Reading a nanobody interface with a Streptomyces SsgA family protein

The target is an SsgA family sporulation/cell division regulator from Streptomyces: MSTPVDATFCYDVDDPFVVRAEFRPMHDSSVTWDLGRDLLDSGTKDTAGAGEVRVWPLLADRGDNSVFLRIGPPRASALFEIDLSGLRAWLRRTYLHVPRGSEADRIDWGALARRLLTDS

The starting nanobody, numbered sequentially along its chain, is: EVQLVESGGGLVQTGDSLRLSCAASGSTFDAMATAWFRQAPGKQRELVARVFGLGRTDYADFAKVRFTISRDTAKQTVYLQMSSLRPEDTAVYYCAVYYRRRAYWGQGTQVTVSS

A model of the two together, with the target as the first chain:
């Protein structure tokens, strides 16, 4: 069942593979999901999925285009509808800040390993 | 919160192959960057391979030819396929995930390659 809800997307350059999506079905609650940035981007063009997440566009001839996002296990998934052009424009801005392929350069894996395990 | 469990290590002979597994719970791999590291006795921990995005990978120079990292997001599992093993590959192998500005580490699995 599709439910149109308010959605907020956040991108943190220090968490470069992740897009945080907050959905507010009612004024008294919200649901937050961490989604792959590349998965969302692929889903604006053609059906894409990973694990329990599925993303696909619906292209209307002359109407507003949408992206559908299904999240969750097969028997308890939620379906969200997002404006396609809005999501694309927003994602493009994240890729201007952190280009595709440069994400790993923002993570110092050696420093993270050293922080907890160097002396042991 | 993410928990990682490595498995598949053991004692093998030079030239053998071995497949390591890293199972995650608490989150999904589609939103994470995952890496394998190794630490030989008396040496610093070093990167072996990473997988991120929709499956893009990279490797340390020593691993490029002989090791393959892969990911099965449906099973929430990352693999390291190691072939043509050498005694210098003897180490504890660790799975690590970078997520929400933090690294999560497993306990490691021992790989020992006899000559």
């Amino acid at each position: 069942m599709s439910t149109p809800v308010d959605a907020t997307f956040c991108y943190d350059v220090d968490d470069p593979f992740v897009v945080r999506a907050e959905f507010r079905p009612m004024h008294d609650s919200s649901v937050t999901w961490d989604l792959g940035r590349d998965l969302l981007d692929s889903g604006t063009k053609d059906t894409a999925g990973a694990g329990e997440v599925r993303v696909w566009p619906l292209l209307a001839d002359r109407g507003d285009n949408s992206v559908f996002l299904r999240i969750g296990p097969p028997r308890a998934s939620a379906l969200f509808e997002i404006d396609l052009s809005g999501l694309r424009a927003w994602l493009r801005r994240t890729y201007l800040h952190v280009p595709r392929g440069s994400e790993a350069d923002r993570i110092d894996w050696g420093a993270l390993a050293r922080r907890l395990l160097t002396d042991s | 919160e993410v928990q990682l469990v490595e498995s598949g290590g053991g004692l093998v002979q030079t030239g053998d192959s071995l497949r390591l597994s890293c199972a995650a719970s608490g989150s999904t791999f589609d939103a994470m960057a995952t890496a394998w590291f190794r630490q030989a006795p008396g040496k610093q921990r070093e990167l072996v391979a990473r997988v991120f995005g929709l499956g893009r990978t990279d490797y340390a120079d020593f691993a490029k030819v002989r090791f393959t990292i892969s990911r099965d997001t449906a099973k929430q599992t990352v693999y390291l396929q190691m072939s043509s093993l050498r005694p210098e590959d003897t180490a504890v192998y660790y799975c690590a995930v970078y997520y929400r500005r933090r690294a999560y580490w497993g306990q490691g699995t021992q790989v020992t390659v006899s000559s």

Every structure and binding effect described here is a computational prediction, not a measurement.

The first candidate, A31H/R101Y, is predicted to destabilize the complex severely. In the starting design, the binder's A31 in CDR1 rests against target L35, and its R101 in CDR3 forms a salt bridge with target D12 while lying against D14. The substitutions enlarge a small side chain and remove a positive charge from an acidic loop. No reliable binding pose emerges, and this pair alone cannot show which change is responsible.

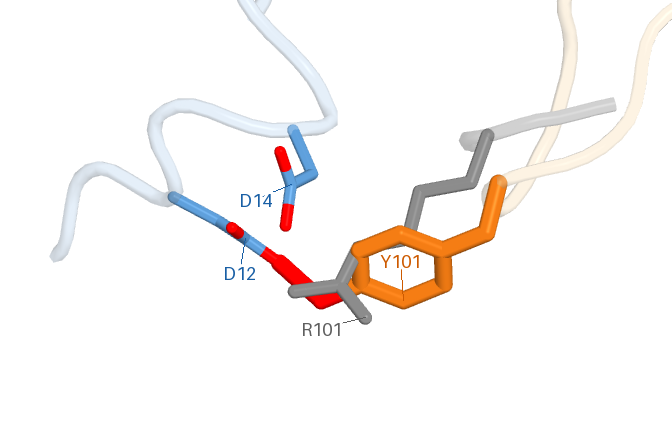
R101Y near target D12 and D14, with the old side chain in gray, the new one in orange and target residues in blue. Dashes in these pictures mark polar contacts in a single prediction; some don't hold up in repeat predictions, and the text doesn't count them.

A33F is expected to hurt badly, leaving no trustworthy pose. The binder's A33, in CDR1, touches the target aromatics F17 and W109. Another ring might seem a natural partner for them, but a methyl group already reaches both, so there is probably no room for phenylalanine.

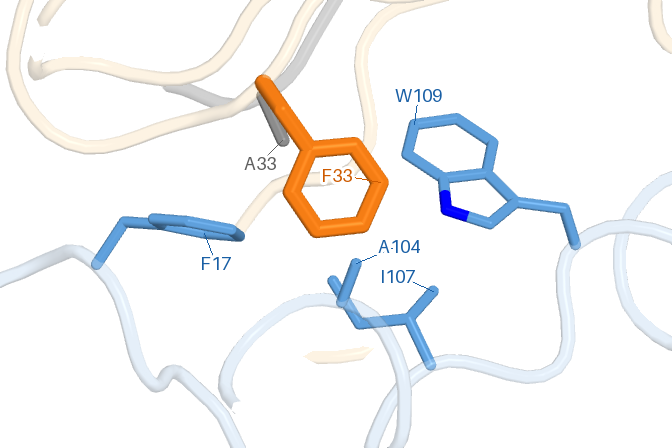
A33F, laid onto the earlier pose, beside target F17, A104, I107 and W109.

With G53E, the prediction is a strongly destabilized complex whose arrangement is uncertain. The binder's G53 in CDR2 only grazes target F17 and D38. Glutamate would bring bulk and negative charge close to that aspartate, and it would also restrict a backbone that glycine leaves flexible. Any of these could explain the loss.

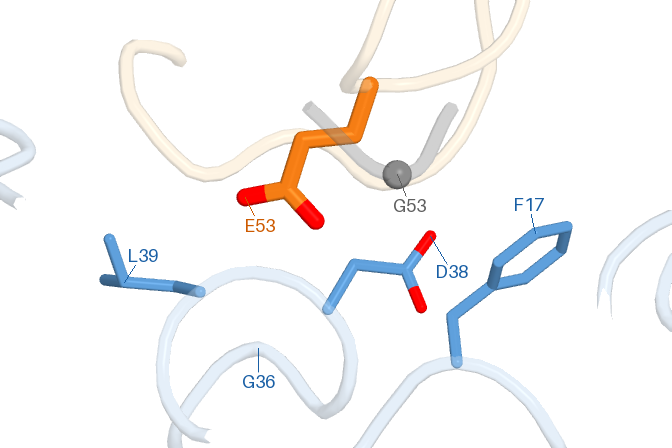
G53E near target F17, G36, D38 and L39.

Next door in CDR2, L54E is also expected to hurt greatly, and the binder finds no dependable placement. Its leucine lies against D38 and L39 on a target helix. Glutamate likely gives up the nonpolar contact with L39 while being repelled by D38.

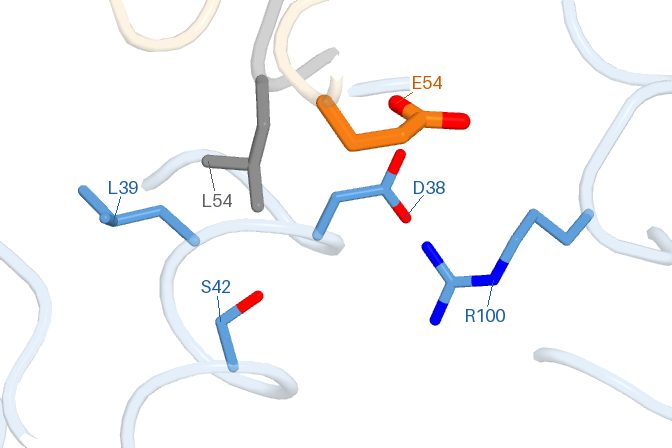
L54E with target D38, L39, S42 and R100.

R101Y on its own is predicted to destabilize the complex sharply, again without a credible pose. Tyrosine cannot replace the salt bridge to target D12, which suggests that this acidic loop needs a positive partner. This substitution is enough to account for the first candidate's result, so the effect of A31H remains unknown.

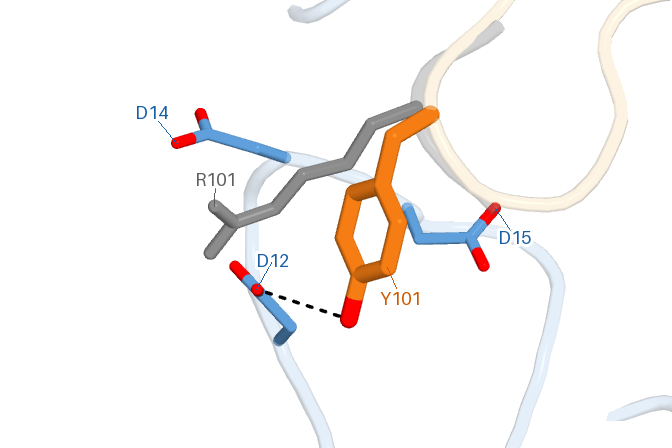
R101Y beside target D12, D14 and D15.

Reversing the neighboring CDR3 charge with R100E is expected to do great harm. The binder's R100 forms a salt bridge with target D34 and a hydrogen bond from its backbone to D15, but it also sits near the positive target R20. Glutamate could suit R20, yet no convincing pose remains. Pairing with D34 apparently matters more than relieving that repulsion.

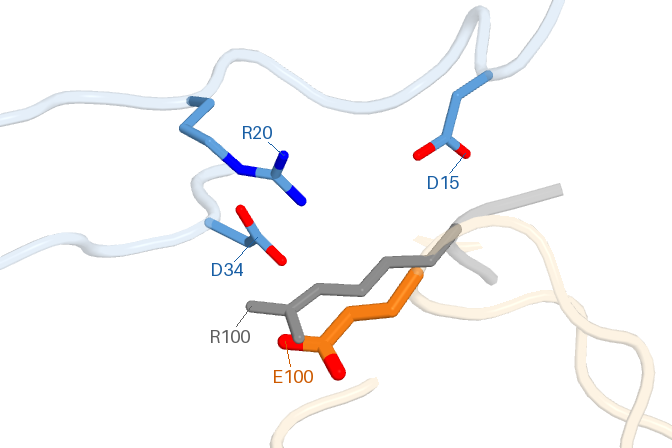
R100E, laid onto the earlier pose, among target D15, R20 and D34.

Y99F leaves predicted stability essentially unchanged. The binder's Y99 in CDR3 lies against the target strand residues V18 and D34 and hydrogen-bonds to D34. Phenylalanine keeps the packing and loses the hydrogen bond, so the hydroxyl seems dispensable. The starting sequence remains the working design.

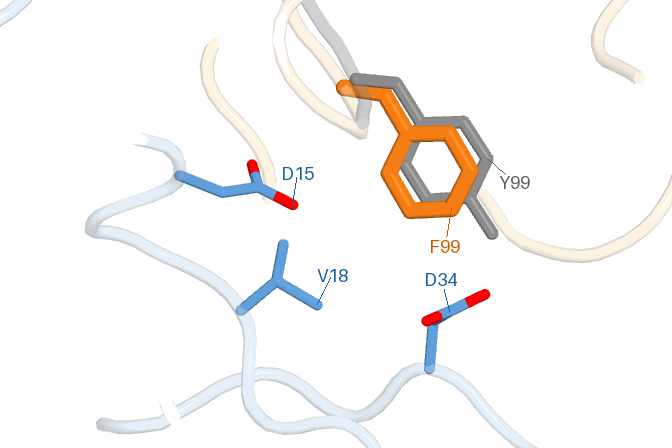
Y99F with target D15, V18 and D34.

The candidate T28R/A103L is predicted to stabilize the complex. In CDR1, T28 has no lasting target contact, whereas the longer arginine reaches the backbone of target D34 with a hydrogen bond. In CDR3, A103 touches only target L112, while leucine also reaches W109, covering more of a hydrophobic helix face. Either could supply the gain, which comes even though binder R56 now lies near the like-charged target R100. Both substitutions enter the working design.

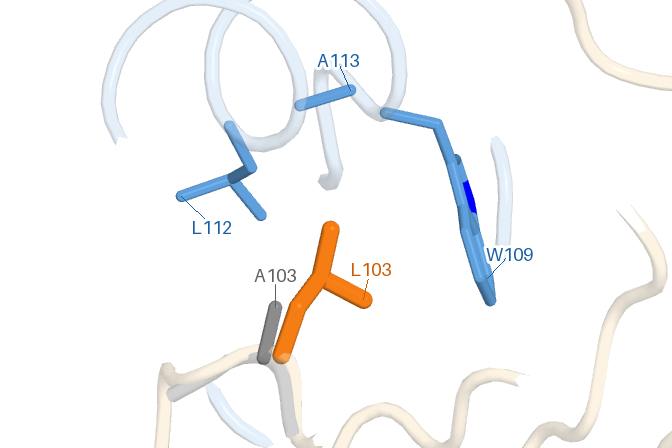
A103L against target W109, L112 and A113.

T34V is expected to hurt, although neither residue at this CDR1 position makes steady contact with the target. Elsewhere, binder D30 gains a hydrogen bond to the backbone of target G51 but leaves L39, binder A33 loses target W109, and binder R56 loses a salt bridge with target D38. Exchanging threonine's hydroxyl for a methyl may subtly reposition the loops. Threonine stays.

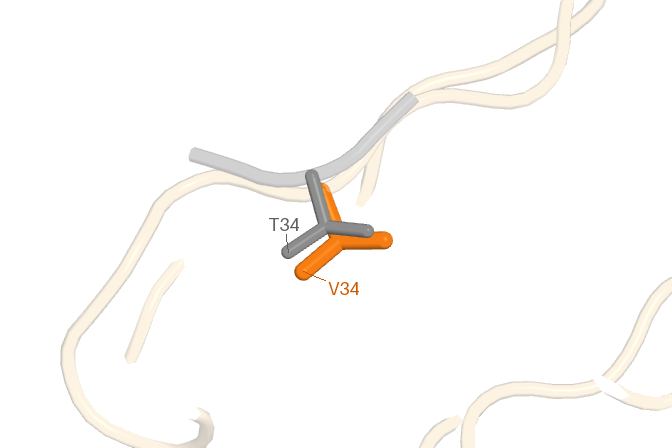
T34V, with no target residue close enough to be drawn.

In CDR2, R56I is expected to help. The arginine forms salt bridges with target D38 and E103 but also lies close to target R100. Isoleucine gives up both the attraction and the repulsion and settles against target G101. Binder R50 meanwhile gains a salt bridge with target D105, plus packing and a hydrogen bond to the backbone at A104, while binder Y98 loses its hydrogen bond to the backbone of target D14. An uncharged side chain may fit this patch of mixed charge better, and I56 joins the working design.

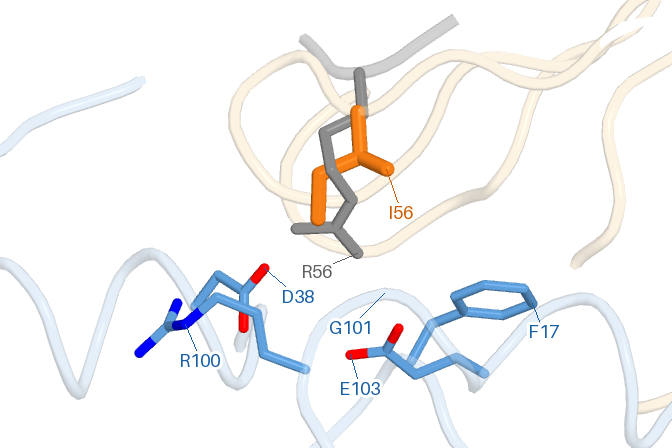
R56I among target F17, D38, R100, G101 and E103.

D30Y/L103F is predicted to destabilize the complex considerably. In CDR1, D30 touches target L39 and A50; tyrosine keeps A50 but trades L39 for W33 and V53. At binder position 103, phenylalanine meets target W109 and L112 just as leucine does. Binder R28 gains contact with target W33, and CDR3 regains hydrogen bonds to target D14 and D15, but binder R50 loses its hold on target A104 and D105. The larger rings may shift the binder, though neither can be blamed individually.

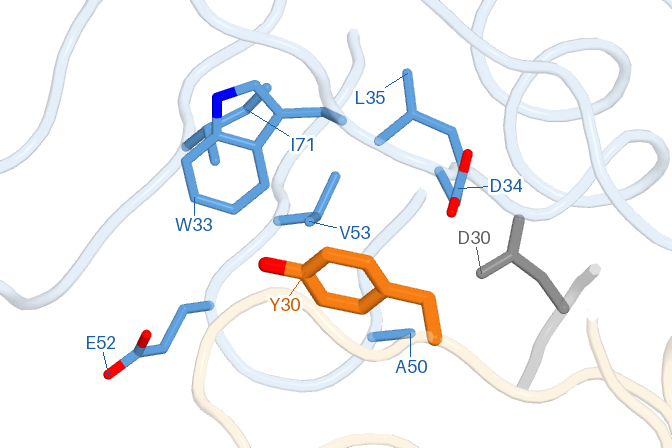
D30Y, with the old binder laid onto the new pose, near target W33, A50 and V53.

F52Y is expected to make no real difference. Either ring at this CDR2 position lies against target F17, G101, E103 and A104, and tyrosine adds a hydrogen bond to the backbone of G101. A new hydrogen bond often does little more than replace one made with water, which may be the case here. The working design keeps F52.

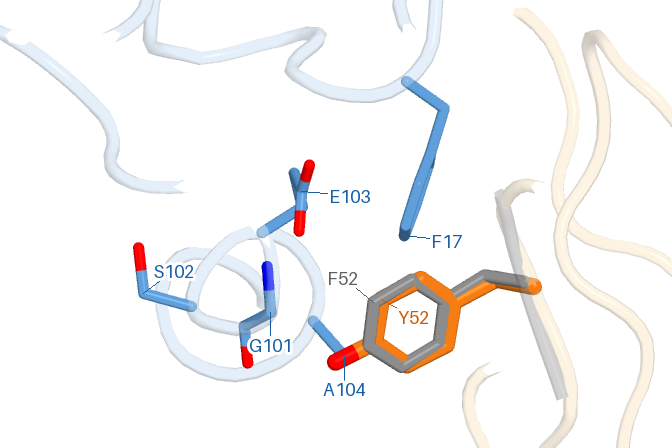
F52Y beside target F17, G101, E103 and A104.

For A33G/G53V, the prediction is a large destabilization with no reliable pose. Glycine removes the binder methyl group that touches target F17 and W109, while valine adds a branched side chain where the binder just brushes target D38. Lost packing, crowding or altered loop shape could each contribute, and the pair does not separate them.

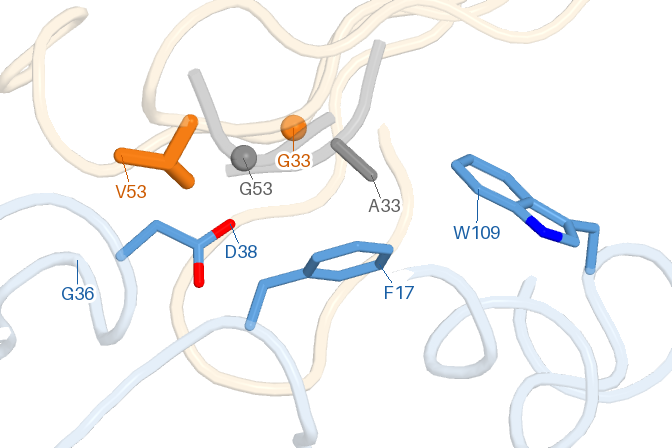
A33G and G53V near target F17, G36, D38 and W109.

R102T is predicted to be neutral and is not carried forward. Neither arginine nor threonine at this CDR3 position holds a steady target contact. Unlike the two arginines before it in the binder, R102 has no acidic partner, which probably explains why its charge can go.

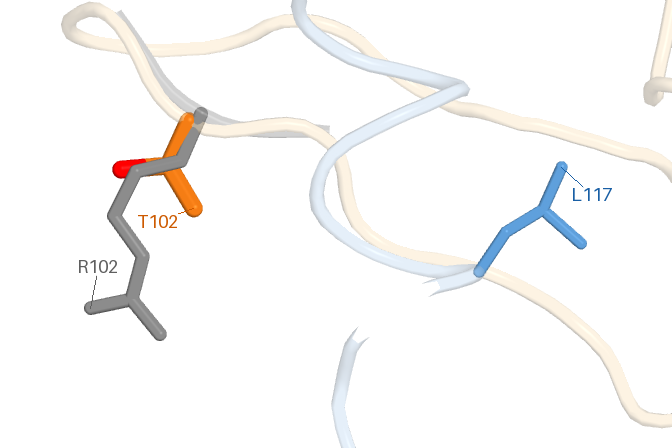
R102T with target L117.

A31S/Y98E is expected to hurt severely, and the binding pose becomes uncertain. Binder A31 only skims the target around F17, V18 and D34 to G36, whereas Y98 in CDR3 nestles among target F17, I107, W109 and L112. Putting a carboxylate into that hydrophobic cluster is the likelier cause on chemical grounds, but a contribution from the serine cannot be excluded.

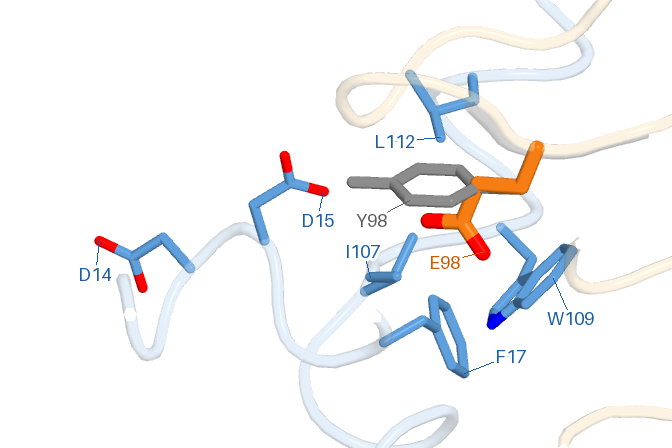
Y98E, laid onto the earlier pose, near target F17, I107, W109 and L112.

R50V is predicted to stabilize the complex. This CDR2 arginine touches target A104 and W109, hydrogen-bonds to the A104 backbone and forms a salt bridge with D105. Valine keeps only the W109 contact. Around it, binder L47 gains packing with W109, Q44 hydrogen-bonds to target R114, and the L54 backbone hydrogen-bonds to target D38. Binder A33 loses W109, and F52 loses target G101 and A104. A compact nonpolar side chain may let the framework settle against the tryptophan, outweighing the lost polar contacts. V50 enters the working design.

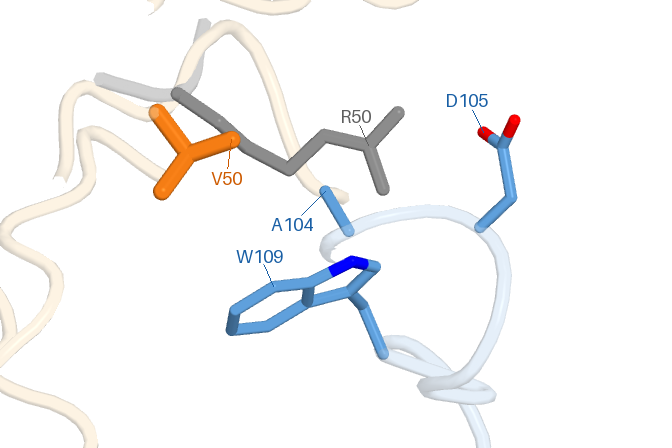
R50V beside target A104, D105 and W109.

F52L is expected to hurt markedly. Leucine touches target F17 and E103, as phenylalanine does, so the local contacts do not explain the loss. Elsewhere, binder Q44 loses its hydrogen bond to target R114, and binder L54 and I56 lose, respectively, their backbone hydrogen bond and packing with target D38. Since tyrosine is tolerated here, a flat aromatic ring may be what holds CDR2 in position. F52 stays.

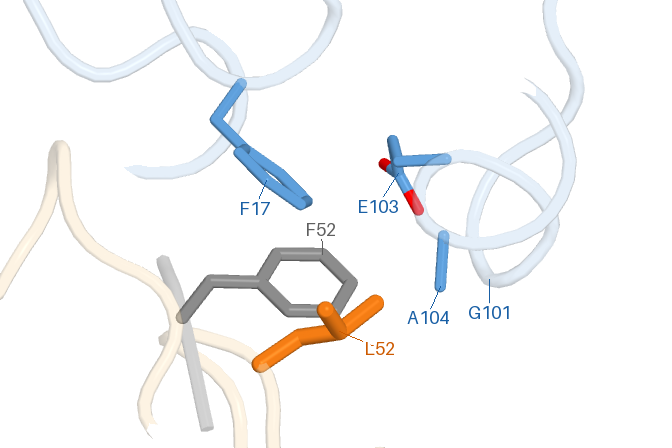
F52L with target F17, G101, E103 and A104.

The best design overall carries T28R/R50V/R56I/A103L. It has a confidently modelled interface and is predicted to form a much more stable complex than the starting nanobody. Its sequence is: EVQLVESGGGLVQTGDSLRLSCAASGSRFDAMATAWFRQAPGKQRELVAVVFGLGITDYADFAKVRFTISRDTAKQTVYLQMSSLRPEDTAVYYCAVYYRRRLYWGQGTQVTVSS

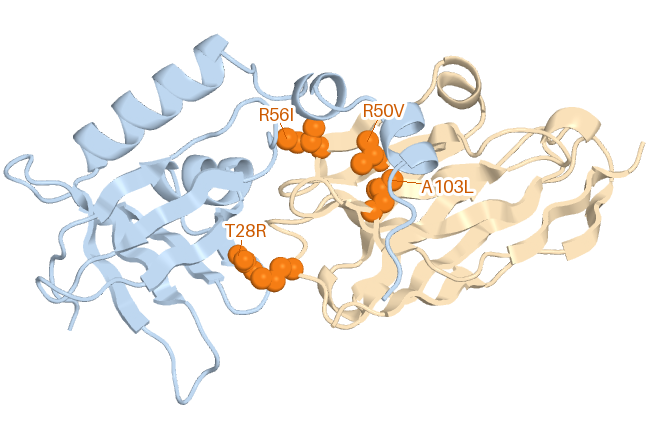
The final complex, with the target in pale blue, the binder in pale orange and side chains that differ from the start as orange spheres.

For this target, the predictions favor nonpolar coverage of F17, I107, W109, L112 and A113. The binder supplies it through Y98, a small A33, a compact V50 and L103, supported by framework F37, L47 and W105. They also favor an aromatic ring at binder position 52 against target F17, leucine at 54 against target L39, and isoleucine over arginine at 56, where the target presents both charges.

Positive charge is favored where binder R100 meets target D34 and binder R101 meets target D12. Binder R28 also reaches the D34 backbone, although its benefit is not separated from that of L103. Binder position 102 and the hydroxyl groups of tyrosines at 52 and 99 appear to matter little.

The predictions argue against a bulky ring at binder position 33, leucine at 52, valine at 34, and glutamate at 53, 54 or 100. Glutamate at 98, valine at 53, glycine at 33 and added rings at 30 and 103 are suspect, but appear only in paired substitutions. Around target E103 and D105, the favored design gives up salt bridges for compact nonpolar side chains, so charge seems best reserved for target D12 and D34.